The target is a phosphopantetheine-binding protein from Eubacteriales, or possibly one domain of it. Its binding site is mostly helical, with hydrophobic side chains set among polar and acidic ones.

Target sequence: MSETEKRVKDIWSEVFHTSDIALTDNFFEIGGDSIKGMQIITKLNQQLSFIEVTDFFEYQTIADIAAKIDQDYSWRE

Starting design, a 79-residue minibinder: SPPLTKTEILNRFAEAMSDLPREEQERIDRVLRRNGLGPEALAEPDFMRAVEEAMERDAIPIDPAIRELFRRWRELEAQ

Structure prediction before any mutation:
Amino acid sequence: MSETEKRVKDIWSEVFHTSDIALTDNFFEIGGDSIKGMQIITKLNQQLSFIEVTDFFEYQTIADIAAKIDQDYSWRE
Amino acid sequence: SPPLTKTEILNRFAEAMSDLPREEQERIDRVLRRNGLGPEALAEPDFMRAVEEAMERDAIPIDPAIRELFRRWRELEAQ
């Protein structure tokens, strides 16, 4: 599990009130709603990296969001 | 002092929602879903205004801190 995946998982765990979340669990399938979605996006933007709301609908798992964040950092080259 | 951005308003709104009792959060979620504002609506540019309108339409008691954030959102849209 990458460092970015750990940090994203911590945010999801805080919002869902459980650490029992797999990196491949889909946000919408594990009980995500509008409030939880807003909370995750806001916490990601505060603690990690800018994520637009539209990115969240394209990258719906911890693993996918973390990969998106890591890809964005690689563009610094 | 600098004016609030849309992102800052959304951050404060998310924090205010997190501070509500879980039962109240679930009640608000049901109102949002009933008004077509499920998680897919987060991408809509008018999401915050639509949330305000839905809560007012269904007469949900709105915490004063949240009501102030709706007011600030409307001020930004008027610019």
């Amino acid at each position: 599990m990458s460092e970015t995946e750990k940090r994203v998982k911590d945010i999801w765990s805080e919002v869902f009130h459980t650490s029992d979340i797999a990196l491949t669990d889909n946000f919408f399938e594990i009980g995500g709603d509008s409030i939880k979605g807003m909370q995750i996006i806001t916490k990601l933007n505060q603690q990690l990296s800018f994520i637009e709301v539209t990115d969240f609908f394209e990258y719906q798992t911890i693993a996918d969001i973390a990969a998106k964040i890591d890809q964005d950092y690689s563009w610094r080259e | 002092s600098p004016p609030l951005t849309k992102t800052e308003i959304l951050n404060r709104f998310a924090e205010a929602m997190s501070d509500l009792p879980r039962e109240e959060q679930e009640r608000i979620d049901r109102v949002l879903r009933r008004n077509g504002l499920g998680p897919e609506a987060l991408a809509e540019p008018d999401f915050m205004r639509a949330v305000e309108e839905a809560m007012e339409r269904d007469a949900i008691p709105i915490d004063p801190a949240i009501r102030e954030l709706f007011r600030r959102w409307r001020e930004l849209e008027a610019q």

All structures and binding effects here come from computer prediction, not measurement. Each candidate is made from, and compared with, the best design so far, called the reference. Residues belong to the binder unless assigned to the target.

Problem: Glu15 grazes target Gln46, and loop residue Leu42 rests on target Ser34, Gly37, Met38 and Phe57. What does Glu15→Met + Leu42→Lys do?

Solution: The candidate is predicted to bind worse, and the reference stays. No reliable pose emerges, possibly because lysine brings a charge into a largely nonpolar patch.

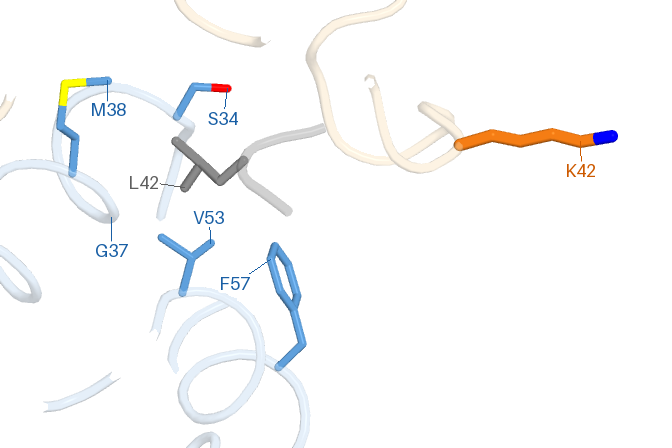
Leu42→Lys near target Gly37, Met38 and Phe57, overlaid on the earlier pose, with the old side chain gray, the new one orange and target residues blue. In every panel, a dashed line is a polar contact in that particular model; only those that persist from model to model count as bonds in the text.

Problem: The backbone of Leu37 hydrogen-bonds to target Ser34, which Leu42 also touches. How does Leu37→Val + Leu42→Arg fare?

Solution: The modelled interaction gets weaker, so neither mutation is kept. The binder's placement is uncertain. Arginine may suit the patch poorly, or branched valine may distort the loop.

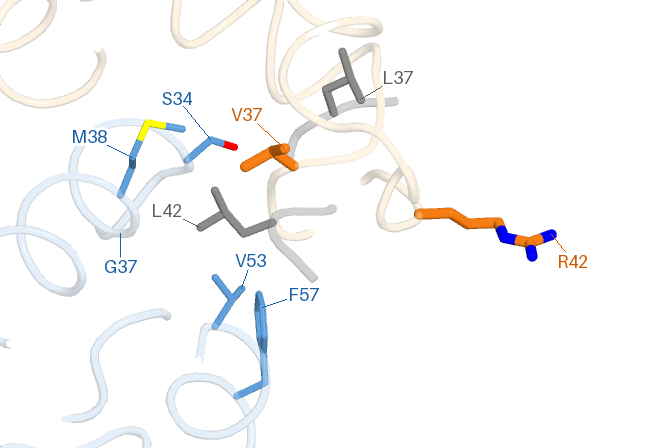
Leu42→Arg and Leu37→Val near target Ser34, Met38 and Phe57, overlaid on the earlier pose.

Problem: Phe13 and Leu42 both lean on target Met38. What follows from Phe13→Trp + Leu42→Phe?

Solution: The pair is predicted to weaken binding and is dropped. No dependable pose forms. Both side chains remain hydrophobic but grow, suggesting limited room around target Met38.

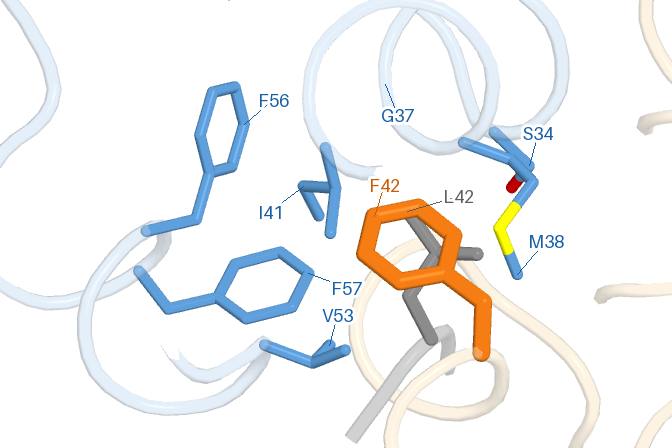
Leu42→Phe among target Gly37, Met38, Val53 and Phe57.

Problem: Phe13 touches target Met38, Ser18 hydrogen-bonds to target Gln39, and Glu40 brushes target Phe57. What about Phe13→Ile + Ser18→Tyr + Glu40→Val?

Solution: This candidate is predicted to bind worse and is discarded. Its pose is unresolved, but tyrosine may be too long to reproduce serine's hydrogen bond, and isoleucine lacks the ring's flat packing face.

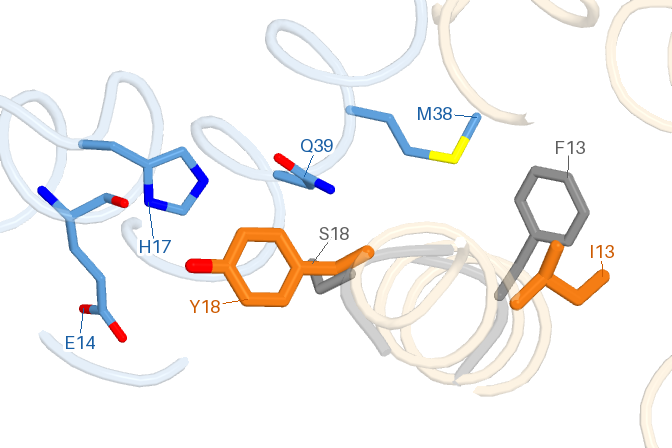
Ser18→Tyr and Phe13→Ile near target Met38 and Gln39, overlaid on the earlier pose.

Problem: Leu10 contacts target Met38, Asn11 hydrogen-bonds to target Thr42 and touches target Gln46, and Ala43 meets target Phe57. What does Leu10→Met + Asn11→Leu + Ala43→Gly change?

Solution: Predicted binding is about the same, and the reference stands. Leu11 still packs against target Thr42, while Met10 and Gly43 only skim the target. The hydrogen bond at position 11 therefore seems dispensable.

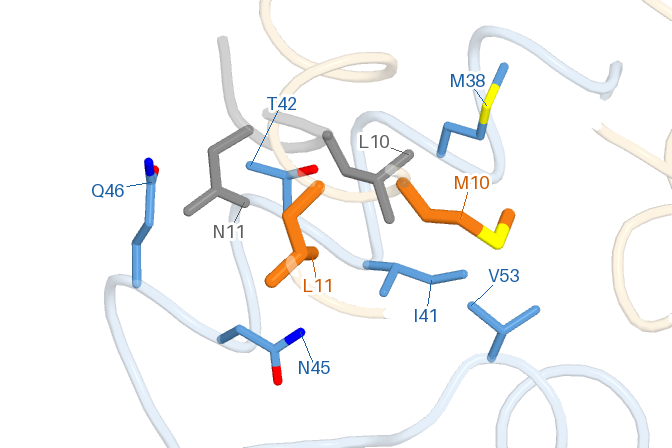
Asn11→Leu and Leu10→Met near target Met38, Thr42 and Val53.

Problem: Met17 rests on target Ile35, and Asp29 lies against target Asp33. How does Met17→Ala + Asp29→Ala compare?

Solution: It is predicted to bind better and becomes the reference. Ala29 still touches target Asp33, while Ala17 hardly reaches target Ile35. Relief of repulsion between two negative charges is the likely benefit, although the mutations are not separated.

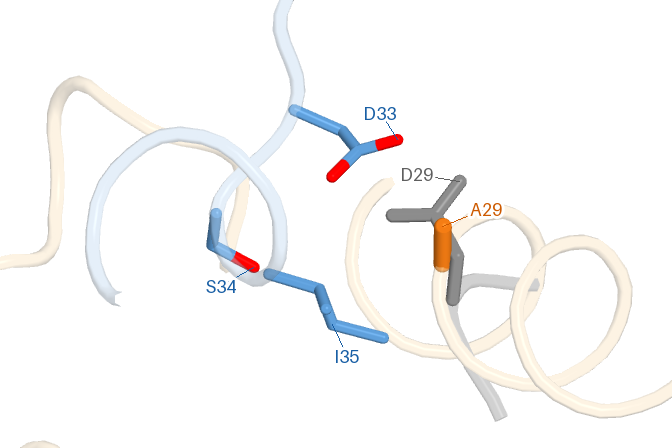
Asp29→Ala beside target Asp33, Ser34 and Ile35.

Problem: Glu15 now hydrogen-bonds to target Gln46, and Leu42 covers target Ser34, Gly37 and Met38. What comes of Glu15→Asp + Leu42→Phe?

Solution: The modelled interaction weakens, and the reference is unchanged. No trustworthy pose is found. Aspartate may be too short for the bond, and position 42 again appears sensitive, though it never changes alone.

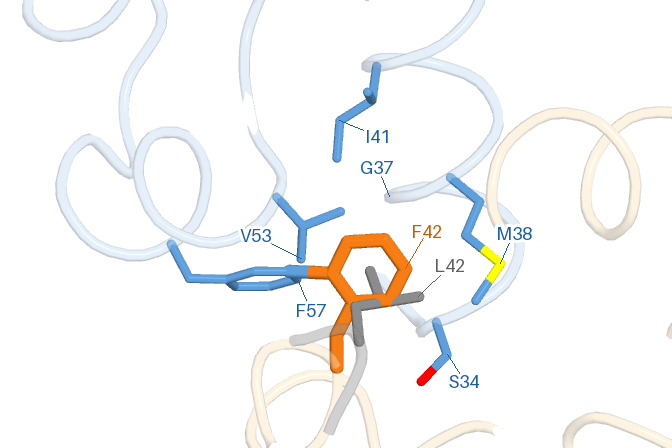
Leu42→Phe near target Ser34, Gly37, Met38 and Phe57.

Problem: Thr7 has no lasting target contact, and Asn11 hydrogen-bonds to target Thr42. What is the effect of Thr7→Arg + Asn11→Phe?

Solution: The pair is predicted to strengthen binding greatly and is carried forward. Arg7 forms a salt bridge with target Glu52, hydrogen-bonds to target Asn45 and the target's Ile51 backbone, and lies against target Phe50. Phe11 covers target Thr42 and Asn45. Arginine's reach and the ring's broad face plausibly extend the interface together.

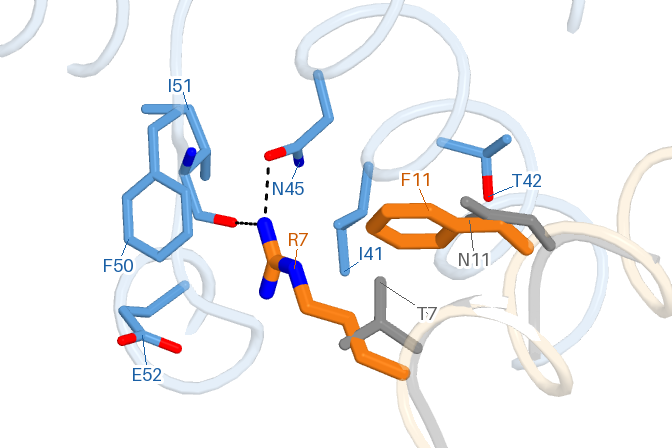
Thr7→Arg and Asn11→Phe near target Thr42, Asn45, Phe50, Ile51 and Glu52.

Problem: Arg22 lies against target His17, while Asp63 and Trp73 make no steady target contact. How does Arg22→Glu + Asp63→Thr + Trp73→Asn fare?

Solution: The modelled interaction gets stronger, making this the reference. Glu22 hydrogen-bonds to target His17, a natural partner for a carboxylate, while Thr63 and Asn73 remain off the interface. The new bond may explain the gain, though Arg7 loses target Asn45 and Phe50, and Leu42 loses target Ser34.

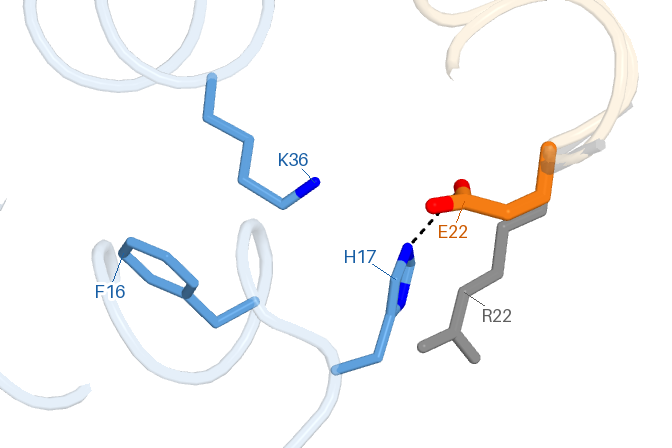
Arg22→Glu near target Phe16, His17 and Lys36.

Problem: Ala14 sits against target Met38 and Gln39, and Phe47 also touches that methionine. What does Ala14→Phe + Phe47→Met do?

Solution: The candidate is predicted to bind far worse and is set aside. Phe14 reaches target Ser34, Ile35 and Met38, but Met47 loses contact, Phe13 leaves target Met38, and Phe11 shifts off target Thr42 and Asn45. A ring in alanine's small space may displace its neighbours.

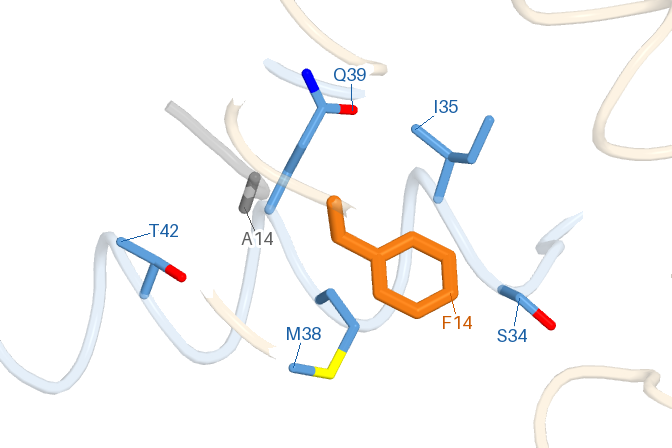
Ala14→Phe near target Ser34, Ile35, Met38 and Gln39.

Problem: Arg7 hydrogen-bonds to the target's Ile51 backbone, Leu10 touches target Met38, and Gln25 hydrogen-bonds to target Gln39. What follows from Arg7→Trp + Leu10→Gln + Gln25→Tyr?

Solution: Predicted binding weakens sharply, so the reference holds. The binder finds no clear placement, perhaps because two flexible hydrogen-bonding residues become bulky rings while a hydrophobic one turns polar.

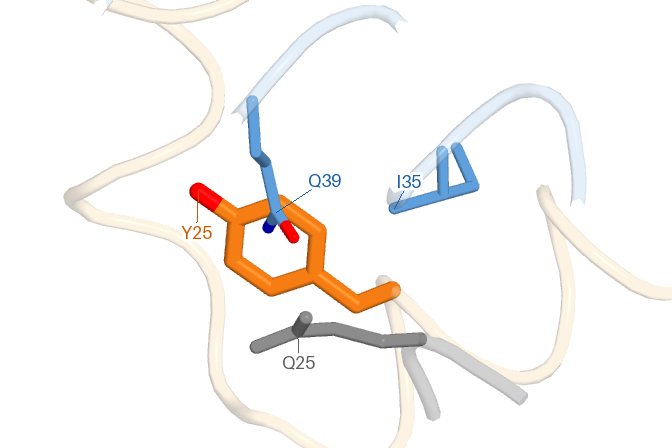
Gln25→Tyr near target Ile35 and Gln39, overlaid on the earlier pose.

Problem: Arg7, Leu10 and Glu22 engage target Ile51, Met38 and His17, respectively. What about Arg7→Glu + Leu10→Lys + Glu22→Ile?

Solution: The modelled interaction gets much weaker, and none is retained. Glu7 and Lys10 only graze the target, Ile22 loses contact, and Phe11 leaves target Thr42 and Asn45. The chemistry seems mismatched throughout: glutamate cannot donate arginine's hydrogen bond, lysine sets a charge by methionine, and isoleucine cannot hydrogen-bond to histidine.

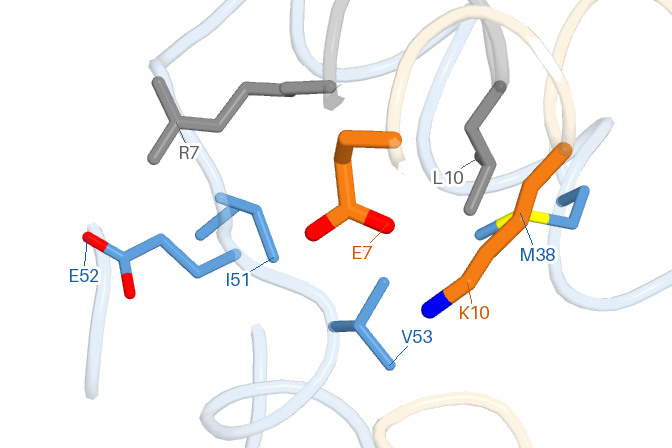
Arg7→Glu and Leu10→Lys near target Met38, Ile51, Glu52 and Val53.

Problem: Leu10 meets target Met38, and Pro39 nestles against target Phe27, Phe28, Asp33 and Ser34. How does Leu10→Phe + Pro39→Gly compare?

Solution: It is predicted to bind much worse and is not adopted. Phe10 keeps the methionine contact, but Gly39 merely brushes target Phe57, and Leu42 loses target Gly37. Removing proline probably costs both packing and loop rigidity.

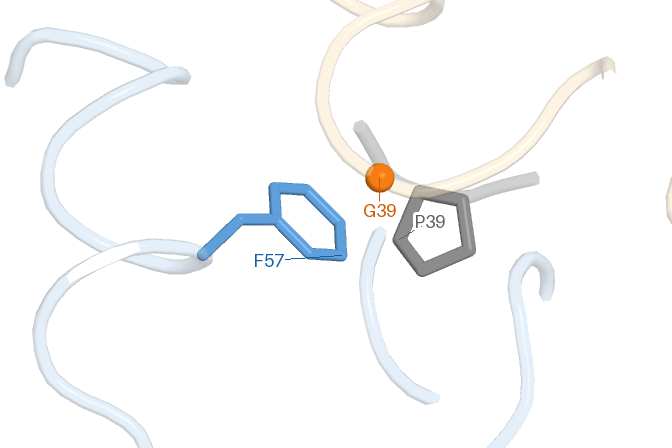
Pro39→Gly near target Phe57, with the old binder overlaid on the new pose.

Problem: Arg7 holds the target's Ile51 backbone, and Ala29 touches target Asp33 and Ile35. What results from Arg7→Ser + Ala29→Asp?

Solution: The pair is predicted to weaken binding greatly, leaving the reference in place. Ser7 falls out of contact, Asp29 again faces target Asp33, and Glu15 and Gln25 lose their hydrogen bonds. Lost reach and renewed repulsion could both contribute.

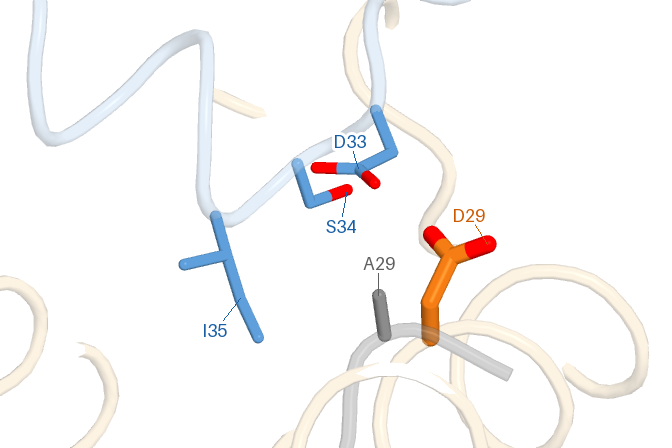
Ala29→Asp beside target Asp33, Ser34 and Ile35.

Problem: Leu32 lightly touches target Ser34 and Ile35, and Phe47 rests on target Met38. What does Leu32→Gln + Phe47→Met change?

Solution: This candidate is predicted to bind far worse and is dropped. No convincing pose emerges. Met47 again accompanies a large loss, hinting that the ring matters, though polar Gln32 might also unsettle the binder's own packing.

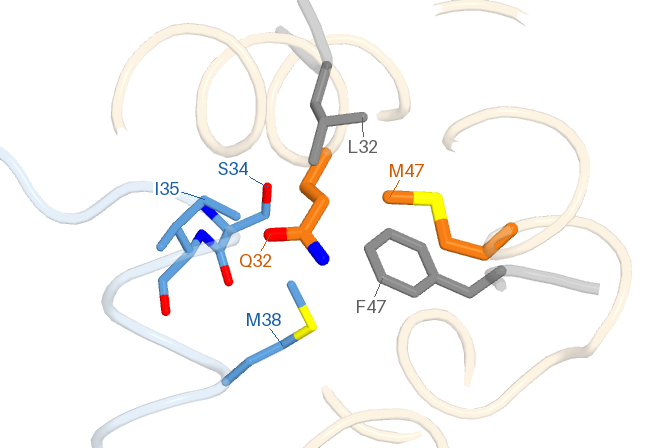
Leu32→Gln and Phe47→Met near target Ser34, Ile35 and Met38, overlaid on the earlier pose.

Problem: Ser18 hydrogen-bonds to target Gln39, Ala29 touches target Asp33 and Ile35, and Ala43 skims target Val53 and Thr54. How does Ser18→Phe + Ala29→Val + Ala43→Lys fare?

Solution: The modelled interaction becomes far weaker, so the reference remains. Phe18 lies against target Glu14, Gln39 and Lys43, Val29 keeps alanine's partners, and the binder's Lys43 reaches target Phe57. Trading a hydrogen bond for a ring among polar residues may hurt, but the contacts do not fully explain the drop.

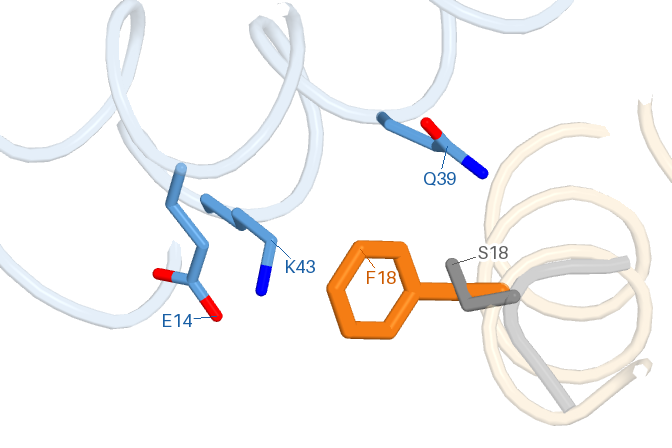
Ser18→Phe near target Glu14, Gln39 and Lys43.

The best design carries Thr7→Arg + Asn11→Phe + Met17→Ala + Arg22→Glu + Asp29→Ala + Asp63→Thr + Trp73→Asn. It is predicted to bind far better than the start, with a confidently modelled interface.

Final sequence: SPPLTKREILFRFAEAASDLPEEEQERIARVLRRNGLGPEALAEPDFMRAVEEAMERDAIPITPAIRELFRRNRELEAQ

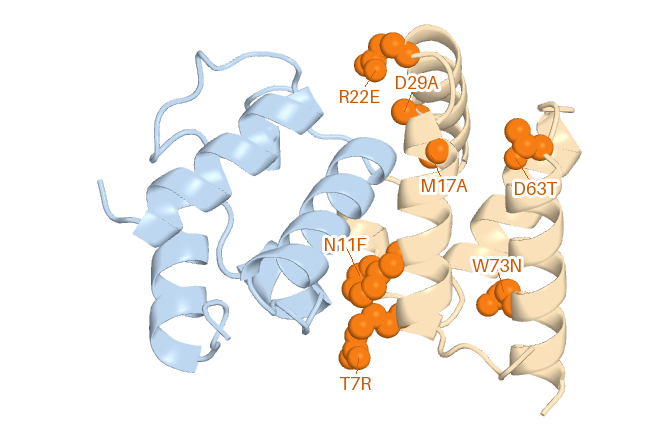
The final complex, with the target pale blue, the binder pale orange and side chains that differ from the start as orange spheres.

Because mutations come in groups, preferences at single positions are inferences. The predictions favor a closely fitted hydrophobic shell around target Met38, made of Leu10, Phe13, small Ala14, Leu42 and Phe47. Rigid Pro39 packs against target Phe27 and Phe28, and aromatic Phe11 covers target Ile41, Thr42 and Asn45. Around this core, they favor hydrogen bonds of suitable reach: Arg7 to the target's Ile51 backbone, Glu15 to target Gln46, Ser18 and Gln25 to target Gln39, and Glu22 to target His17. Beside target Asp33, position 29 does best small and neutral.

The predictions argue against an acid at 29, charges at 10 or 42, and rings at 14, 18, 25 or 42. They also disfavor giving up Arg7, Pro39 or Phe47.